A lysine on a short loop between helices marks the binding site on this target, a DnaA C-terminal domain-containing protein from Pseudomonadota. The binder is a nanobody (VHH), with residues numbered sequentially along each chain rather than by an antibody scheme. The structures here are computed, not measured, and every effect on binding is a prediction drawn from them.

Target sequence: MKEYIFKQYTENICTHLGIESSDLFVKSREAGVVEARQLLFYLCHDKRQMKFTEIKSYADKVGLVQDVSNIAHAVHSFKAKVDKDPDLLHIIQKLNKIEH

Starting nanobody: EVQLLESGGGLVQPGGSLRLSCAASGRTISNYALAWFRQAPGKERELVSEIISDGYTYYADSVKGRFTISRDNSKNTLYLQMNSLKPEDTAVYYCNADYVDDGEVIDYWGQGTLVTVSS

Predicted starting complex, target first:
């Protein structure tokens, strides 16, 4: 169930950004890709109560190798953006729809 | 193997405080991600708070500002300080420790300790 949700968030984010999931999982320091990965981790943790270690496990399986610490800091960084920008809340609500 | 044992639960009036402890044995847990979950009657288990090995902490919005998670690596013990308790905090509280090994989550759970907040 949680792995399915992780994959669904990935698909929703990629559709929203007009990119392929492989683009999201490439180690890139481009701000848009970094922010998209932060959003993925944030949705998993904040909206679905996945532990940072669970998120790491699912990310590992798609080739996105990140330390638990990096995942935690990504979630923290994105939460701070949400607190400052109410327009992000609208986007988060749209992306949080999960199909059966 | 790791064995986790919670203690410190009990009956408390609204506005009161409790301190939960989770003693770990079998292995040191200093490199583990640690968490408290709770489960109220008729509800799903929910994440309350989380602390990872570098010290970063997370709190669910419902407990933020009232609960404090901490760890004492020298005692191999996880704590949850619960202040300003509300009836909505009534639940069985579970200690959890995990780490990722070769892409897989290896996790351990305690048996739980009951917290009842009632006037």
């Amino acid at each position: 169930m949680k792995e399915y949700i992780f994959k669904q968030y990935t698909e929703n984010i990629c559709t929203h950004l007009g990119i392929e999931s492989s683009d999201l999982f490439v180690k890139s320091r481009e701000a848009g890709v970094v922010e998209a990965r932060q959003l993925l981790f944030y949705l998993c943790h904040d909206k679905r109560q996945m532990k940072f270690t669970e998120i790491k496990s699912y990310a590992d399986k798609v080739g996105l190798v990140q330390d638990v610490s990096n995942i935690a800091h990504a979630v923290h960084s994105f939460k701070a953006k949400v607190d400052k920008d109410p327009d992000l809340l609208h986007i988060i609500q749209k992306l949080n729809k999960i199909e059966h | 193997e790791v064995q986790l044992l919670e203690s410190g639960g009990g009956l408390v009036q609204p506005g009161g405080s409790l301190r939960l402890s989770c003693a770990a044995s079998g292995r040191t847990i200093s490199n583990y991600a640690l968490a408290w979950f709770r489960q109220a009657p008729g509800k799903e288990r929910e994440l309350v708070s989380e602390i990872i090995s570098d010290g970063y902490t997370y709190y669910a919005d419902s407990v933020k500002g009232r609960f404090t998670i901490s760890r004492d690596n020298s005692k191999n013990t996880l704590y949850l300080q619960m202040n300003s308790l509300k009836p909505e905090d009534t639940a069985v509280y579970y200690c959890n420790a995990d780490y990722v090994d070769d892409g897989e989550v290896i996790d351990y759970w305690g048996q739980g300790t009951l917290v009842t907040v009632s006037s």

That lysine is Lys51. In the starting complex it meets the binder's framework residue Phe37 and CDR residues Glu50, Asn96 and Asp98. On one side, CDR2 lies across the target's His45, Phe52 and the helix running from Val68 to His76. On the other, CDR3 follows the helix that carries Thr53, Glu54, Lys56 and Ser57. Each round makes one substitution in the working design, the best so far, and is judged against it.

## Round 1: D98G

With D98G, predicted binding weakens sharply. The binder's Asp98, in CDR3, forms a salt bridge with the target's Lys51 and a hydrogen bond with Thr53, resting against both. Glycine has no side chain to do any of this, and the variant cannot be placed reliably on the target. The lost polar pairing is a likely cause, so Asp98 stays.

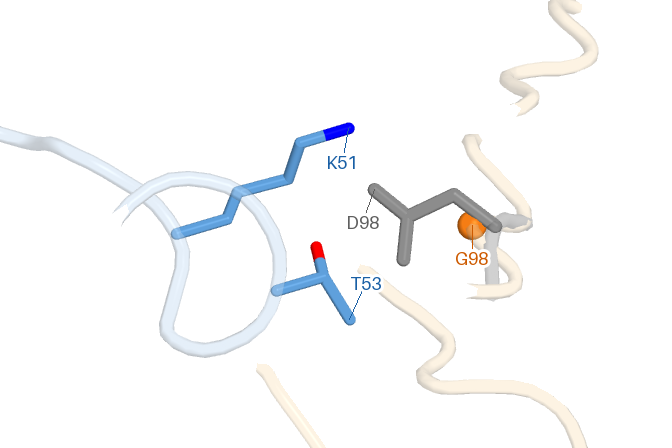
D98G overlaid on the working design's pose near Lys51 and Thr53, with the old side chain in gray, the new residue in orange and target residues in blue. These views use one predicted model apiece and draw its polar contacts as dashes; the text follows the consensus of the predictions, so the two can differ.

## Round 2: Y58N

The Y58N variant is predicted to bind less well than the working design. Tyr58 in CDR2 lies against the target's His45. Asparagine hydrogen-bonds to that histidine instead, while the binder's Glu50 loses its hydrogen bond to the backbone of the target's Phe52. A small polar group seems a poor exchange for a broad ring, and tyrosine is kept.

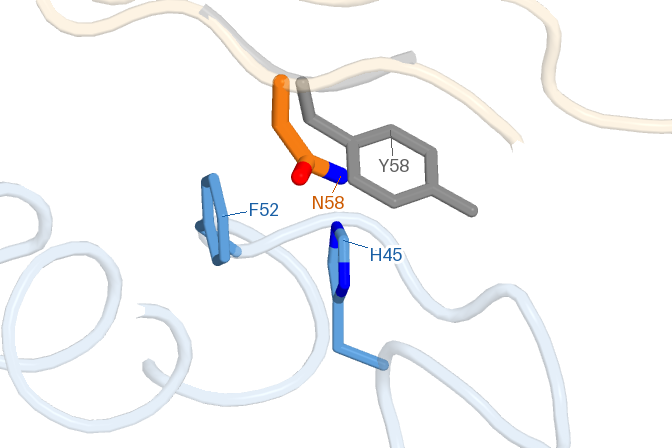
Y58N beside the target's His45 and Phe52.

## Round 3: A33K

A33K is expected to make a much worse binder. Ala33 in CDR1 only grazes the target's Thr53, and with lysine there the complex has no dependable model. A long, positive side chain may be too big for the space, or may sit too close to the target's Lys51. Alanine remains.

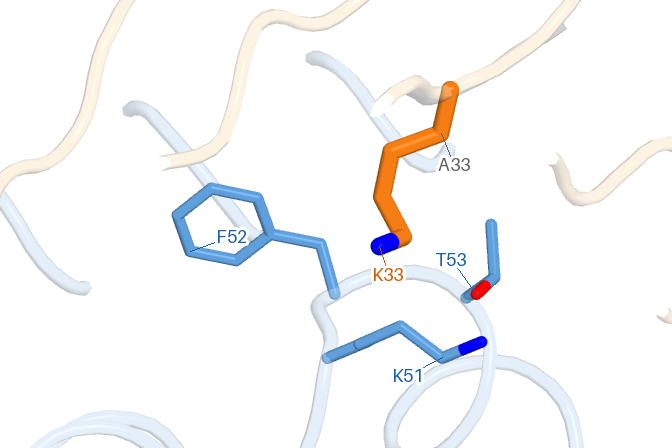
A33K overlaid on the working design's pose, with the target's Lys51, Phe52 and Thr53.

## Round 4: G103R

Against this target, G103R is a predicted improvement. Gly103 in CDR3 makes a backbone hydrogen bond to the target's Ser57. Arginine preserves that bond and also lies along Asp60 and Lys61, farther down the same helix. The gain plausibly comes from covering surface that glycine leaves bare, though no salt bridge to Asp60 appears. G103R joins the working design.

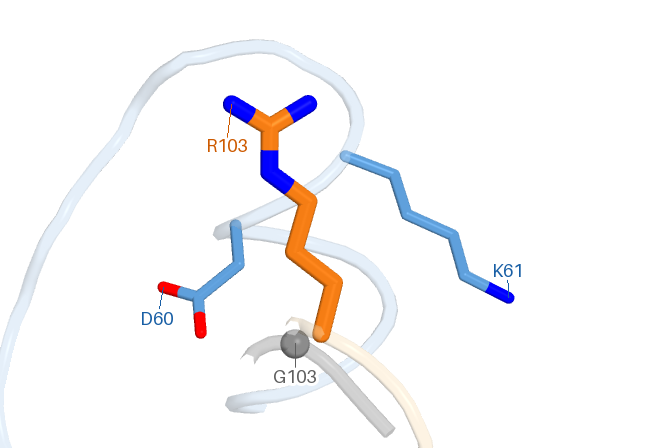
G103R next to the target's Asp60 and Lys61.

## Round 5: D54Q

With D54Q, modelled binding weakens. Asp54 in CDR2, hydrogen-bonded to the target's Ser69 at the start, only brushes it in the current working design. The longer, neutral glutamine makes fuller contact with Ser69, so the contacts do not explain the decline. Aspartate is retained.

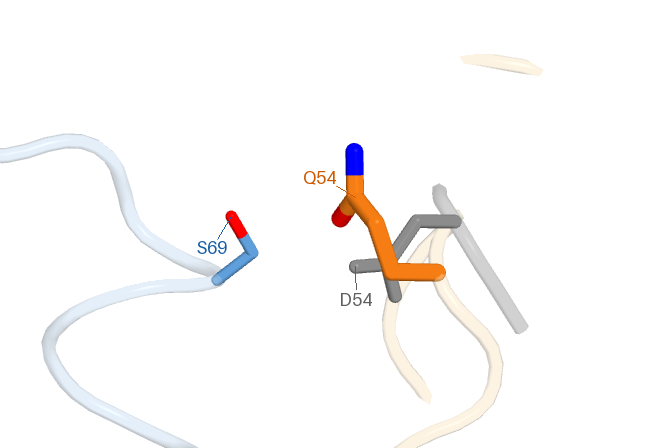
D54Q beside the target's Ser69.

## Round 6: E104Q

The E104Q variant's predicted binding parallels that of the working design. Glu104 in CDR3 forms a salt bridge with the target's Lys61, whereas glutamine, similar in shape but uncharged, just skims Ser57 and Lys61. The bridge apparently adds little, as is common for charge pairs exposed to water. With nothing gained, Glu104 stays.

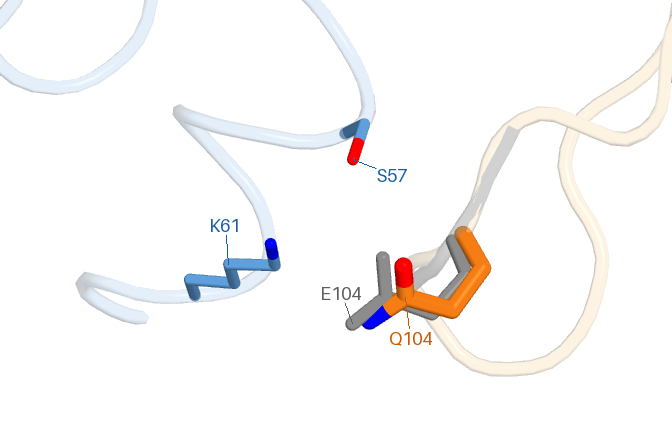
E104Q with the target's Ser57 and Lys61.

## Round 7: D98G

D98G, now tried alongside Arg103, is again predicted to give a far worse binder. The salt bridge to the target's Lys51 and the hydrogen bond to Thr53 have no replacement, and no trustworthy binding position emerges. The added contact at the other end of that helix evidently cannot compensate, and the substitution is dropped.

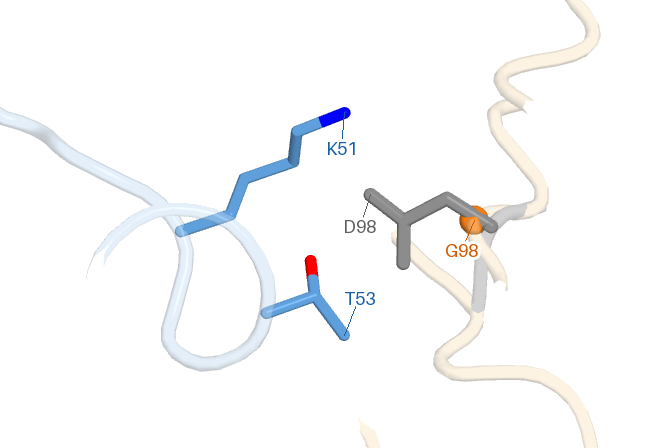
D98G overlaid on the pose of the working design, near the target's Lys51 and Thr53.

## Round 8: R103S

R103S comes out as a probable wash for predicted binding. Serine keeps the backbone hydrogen bond to the target's Ser57 and still contacts Lys61, but gives up Asp60. This refines round 4: arginine's length and charge appear dispensable, and a modest side chain that reaches Lys61 may be enough. The working design keeps Arg103.

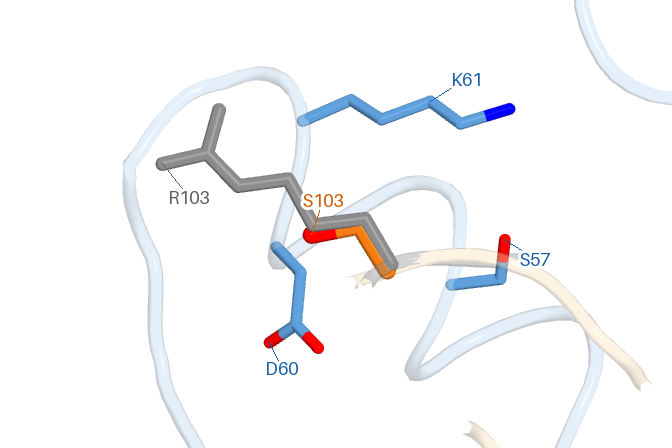
R103S among the target's Ser57, Asp60 and Lys61.

## Round 9: I52F

With I52F, computed binding falls steeply. The binder's Ile52, in CDR2, sits against the target's Val68, a natural pairing of branched hydrophobic side chains. Phenylalanine is also hydrophobic, yet the variant's placement on the target becomes uncertain. Its larger, rigid ring probably does not fit the space, and isoleucine stays.

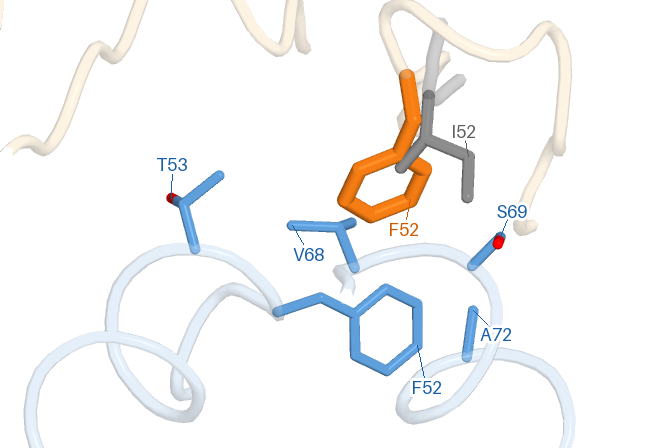
I52F with the target's Phe52, Thr53, Val68, Ser69 and Ala72.

## Round 10: D98Y

The D98Y variant is predicted to fall far short of the working design. Tyrosine offers a hydroxyl for hydrogen bonding, but it has no charge to pair with the target's Lys51 and is much bulkier than the aspartate that fits against Lys51 and Thr53. No reliable complex results. Filling the position is apparently not enough, so Asp98 is kept.

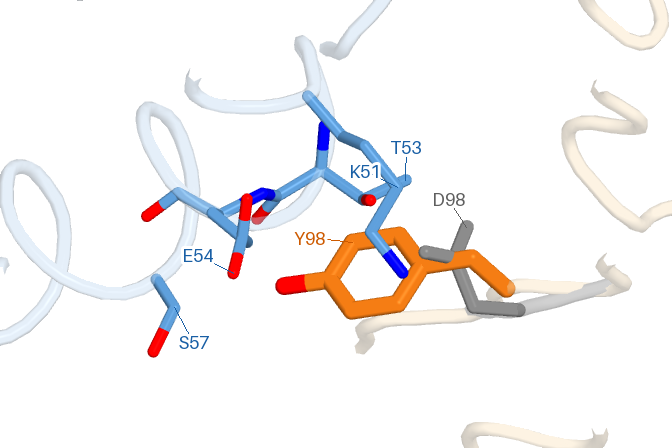
D98Y overlaid on the working design's pose, with the target's Lys51, Thr53, Glu54 and Ser57.

## Round 11: D54G

D54G is expected to make a worse binder. Glycine loses the light touch of Asp54 on the target's Ser69 and has no lasting contact of its own, although the binder's Tyr56 gains a hydrogen bond to the target's His73. Since both glutamine and glycine do worse, aspartate may help shape the CDR2 turn or supply a useful charge. It stays in place.

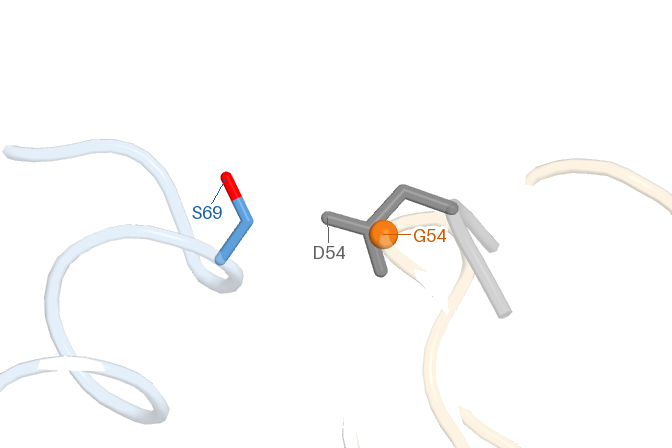
D54G near the target's Ser69.

## Round 12: Y56L

For Y56L, the prediction is little change in binding. Tyr56 in CDR2 rests on the target's Ala72 and His76. Leucine covers both and adds His73, while the binder's Thr57 gains a backbone hydrogen bond to His76. This stretch of helix seems to accept an aliphatic side chain as readily as an aromatic one. The new contacts bring no clear advantage, so Tyr56 remains.

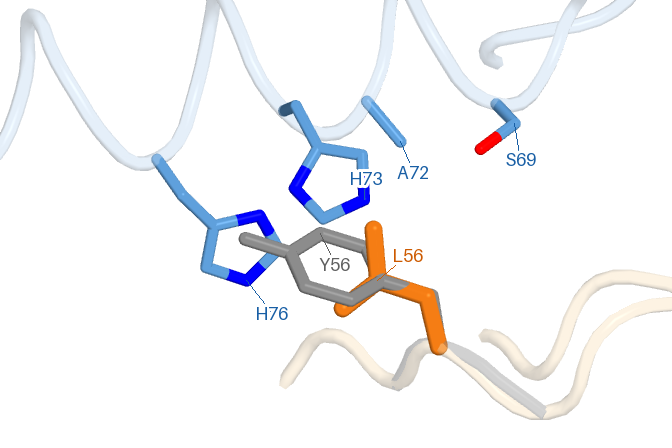
Y56L along the target's Ser69, Ala72, His73 and His76.

## Round 13: Y99R

With Y99R, predicted binding holds steady. Tyr99 in CDR3 makes only glancing contact with the target's Thr53, and arginine makes none that persists. Although it is next to Asp98 in sequence, this position seems to contribute little to the interface, which would explain why a new charge is tolerated. The substitution is not adopted.

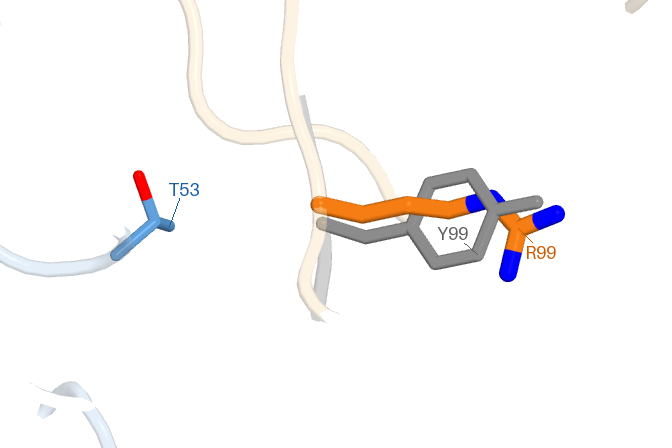
Y99R near the target's Thr53.

## Round 14: D107N

The D107N variant underperforms the working design in predicted binding. Asp107 in CDR3 has no consistent contact with the target at this stage, and asparagine only just reaches Lys51. The direct contacts therefore say little. One possibility is that the negative charge helps at a distance by offsetting the lysine's positive one. Asp107 is retained.

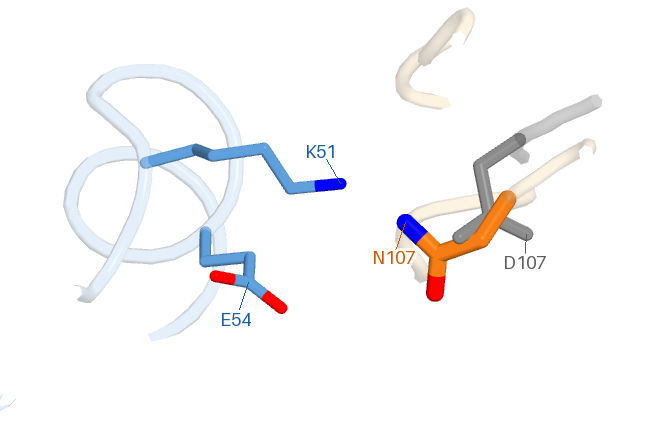
D107N with the target's Lys51 and Glu54.

## Round 15: Y58I

Y58I is likely a worse binder, going by the prediction. In the working design, Tyr58 now lies against both His45 and Phe52 of the target. Isoleucine touches the same residues, and the binder's Tyr56 gains a hydrogen bond to the target's His76. Taken with round 2, this suggests that those target rings prefer a broad, flat partner to a smaller one, whether polar or hydrophobic. Tyrosine stays.

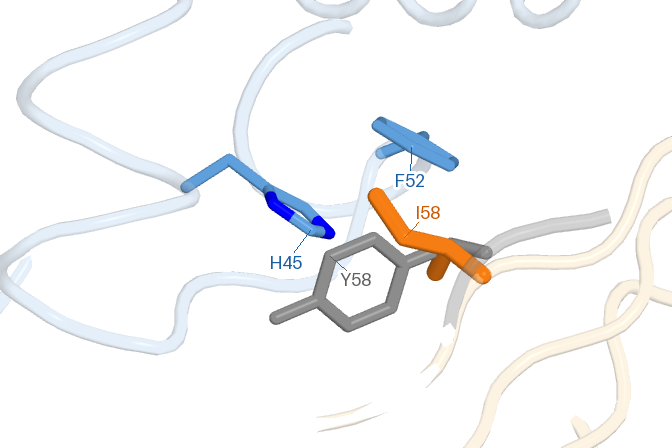
Y58I against the target's His45 and Phe52.

## Round 16: D98E

D98E brings a large predicted impairment. Glutamate keeps the negative charge and is just one methylene longer than aspartate, yet the variant finds no convincing position on the target. Charge alone is apparently insufficient. The carboxylate probably has to sit at aspartate's exact reach to engage the target's Lys51 and Thr53 together, and Asp98 is kept.

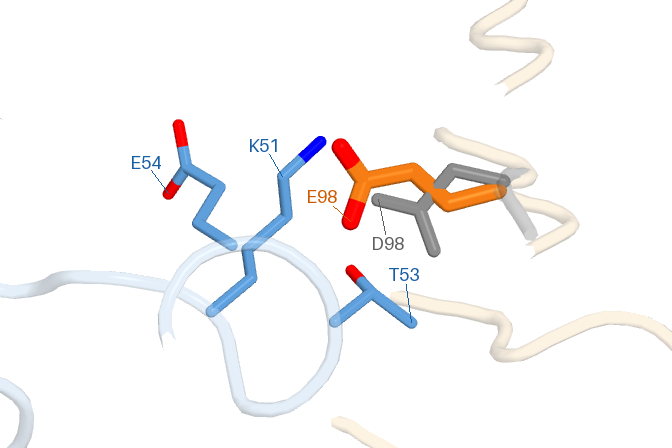
D98E overlaid on the working design's pose, with the target's Lys51, Thr53 and Glu54.

## Round 17: Y58W

With Y58W, predicted binding improves. Tryptophan lies against the target's His45 and Phe52, as tyrosine does, while the binder's Glu50 loses its close contact with Lys51. The partners of position 58 are unchanged, so the benefit probably comes from the larger ring system covering them better. That also fits the declines with asparagine and isoleucine. Y58W is carried forward with G103R.

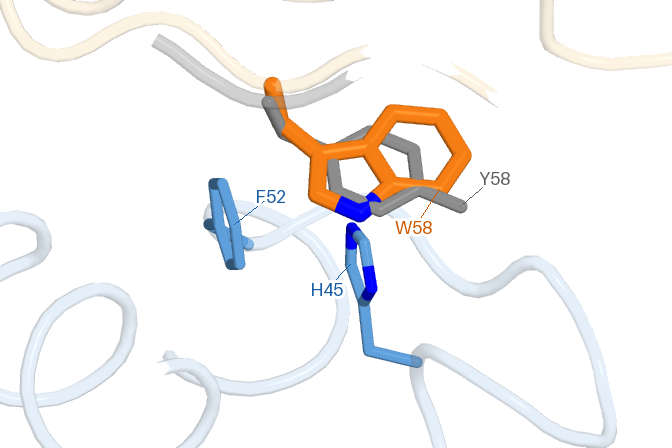
Y58W against the target's His45 and Phe52.

## Round 18: A35E

The A35E variant is predicted to outperform the working design. Ala35 in CDR1 is only marginally in touch with the target's Lys51, whereas glutamate sits firmly against it. Elsewhere, the binder's Ile52 gains contact with the target's Phe52, and its Val105 with Thr53. No salt bridge from Glu35 is seen, but a closer fit and more negative charge around the lysine could both contribute. A35E enters the working design.

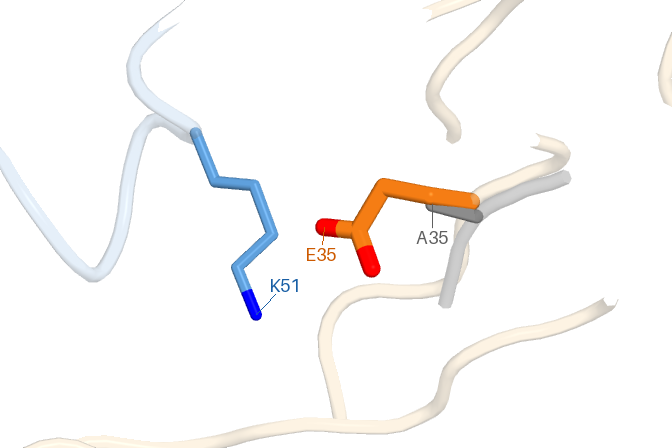
A35E beside the target's Lys51.

## Round 19: D98V

D98V is expected to make a much poorer binder, even with Glu35 now beside the target's Lys51. Valine is close to aspartate in size but can form neither the salt bridge to Lys51 nor the side-chain hydrogen bond to Thr53, and the complex cannot be modelled with confidence. With the other variants here, this suggests that the position needs both the charge and the length of aspartate, which stays.

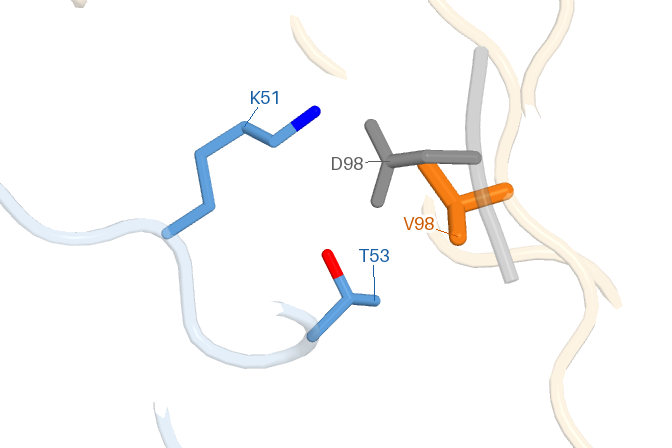
D98V overlaid on the working design's pose, near the target's Lys51 and Thr53.

## The resulting design

The best design overall is the one from round 18, carrying A35E, Y58W and G103R. It is predicted to bind far better than the starting nanobody, and its interface is modelled with confidence.

Final nanobody: EVQLLESGGGLVQPGGSLRLSCAASGRTISNYALEWFRQAPGKERELVSEIISDGYTWYADSVKGRFTISRDNSKNTLYLQMNSLKPEDTAVYYCNADYVDDREVIDYWGQGTLVTVSS

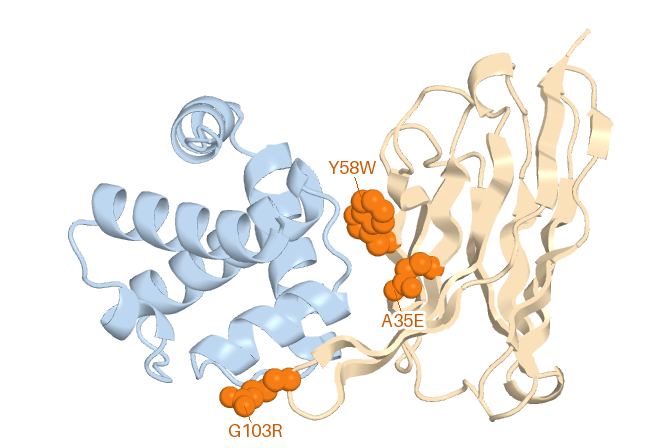
The whole final complex, with the target in pale blue, the binder in pale orange and the side chains that differ from the start as orange spheres.

## What the target wants

The predictions favor a close-fitting, acidic surround for the target's Lys51. The binder's Asp98 is central, pairing with Lys51 and hydrogen-bonding to Thr53, and glycine, tyrosine, glutamate and valine each cause a large predicted loss in its place. Glu35 and Asp107 support it, the latter forming its own salt bridge to Lys51 in the final model. Phe37 and Asn96 also contact the lysine, though neither is varied here.

In CDR2, the predictions favor a large aromatic residue at position 58 over the target's His45 and Phe52, with tryptophan the best of those tried. Isoleucine suits position 52 against the target's Val68, aspartate suits position 54 near Ser69, and tyrosine or leucine serves at position 56. In CDR3, position 103 does best with a side chain that reaches the target's Lys61, and serine does about as well as arginine. Positions 99 and 104 tolerate the charge changes tried.

The modelled results argue against replacing Asp98, removing the acid at 54 or 107, shrinking the side chain at 58, and introducing lysine at 33 or phenylalanine at 52. An added contact is not enough on its own, since several variants gain one and are still predicted to bind less well.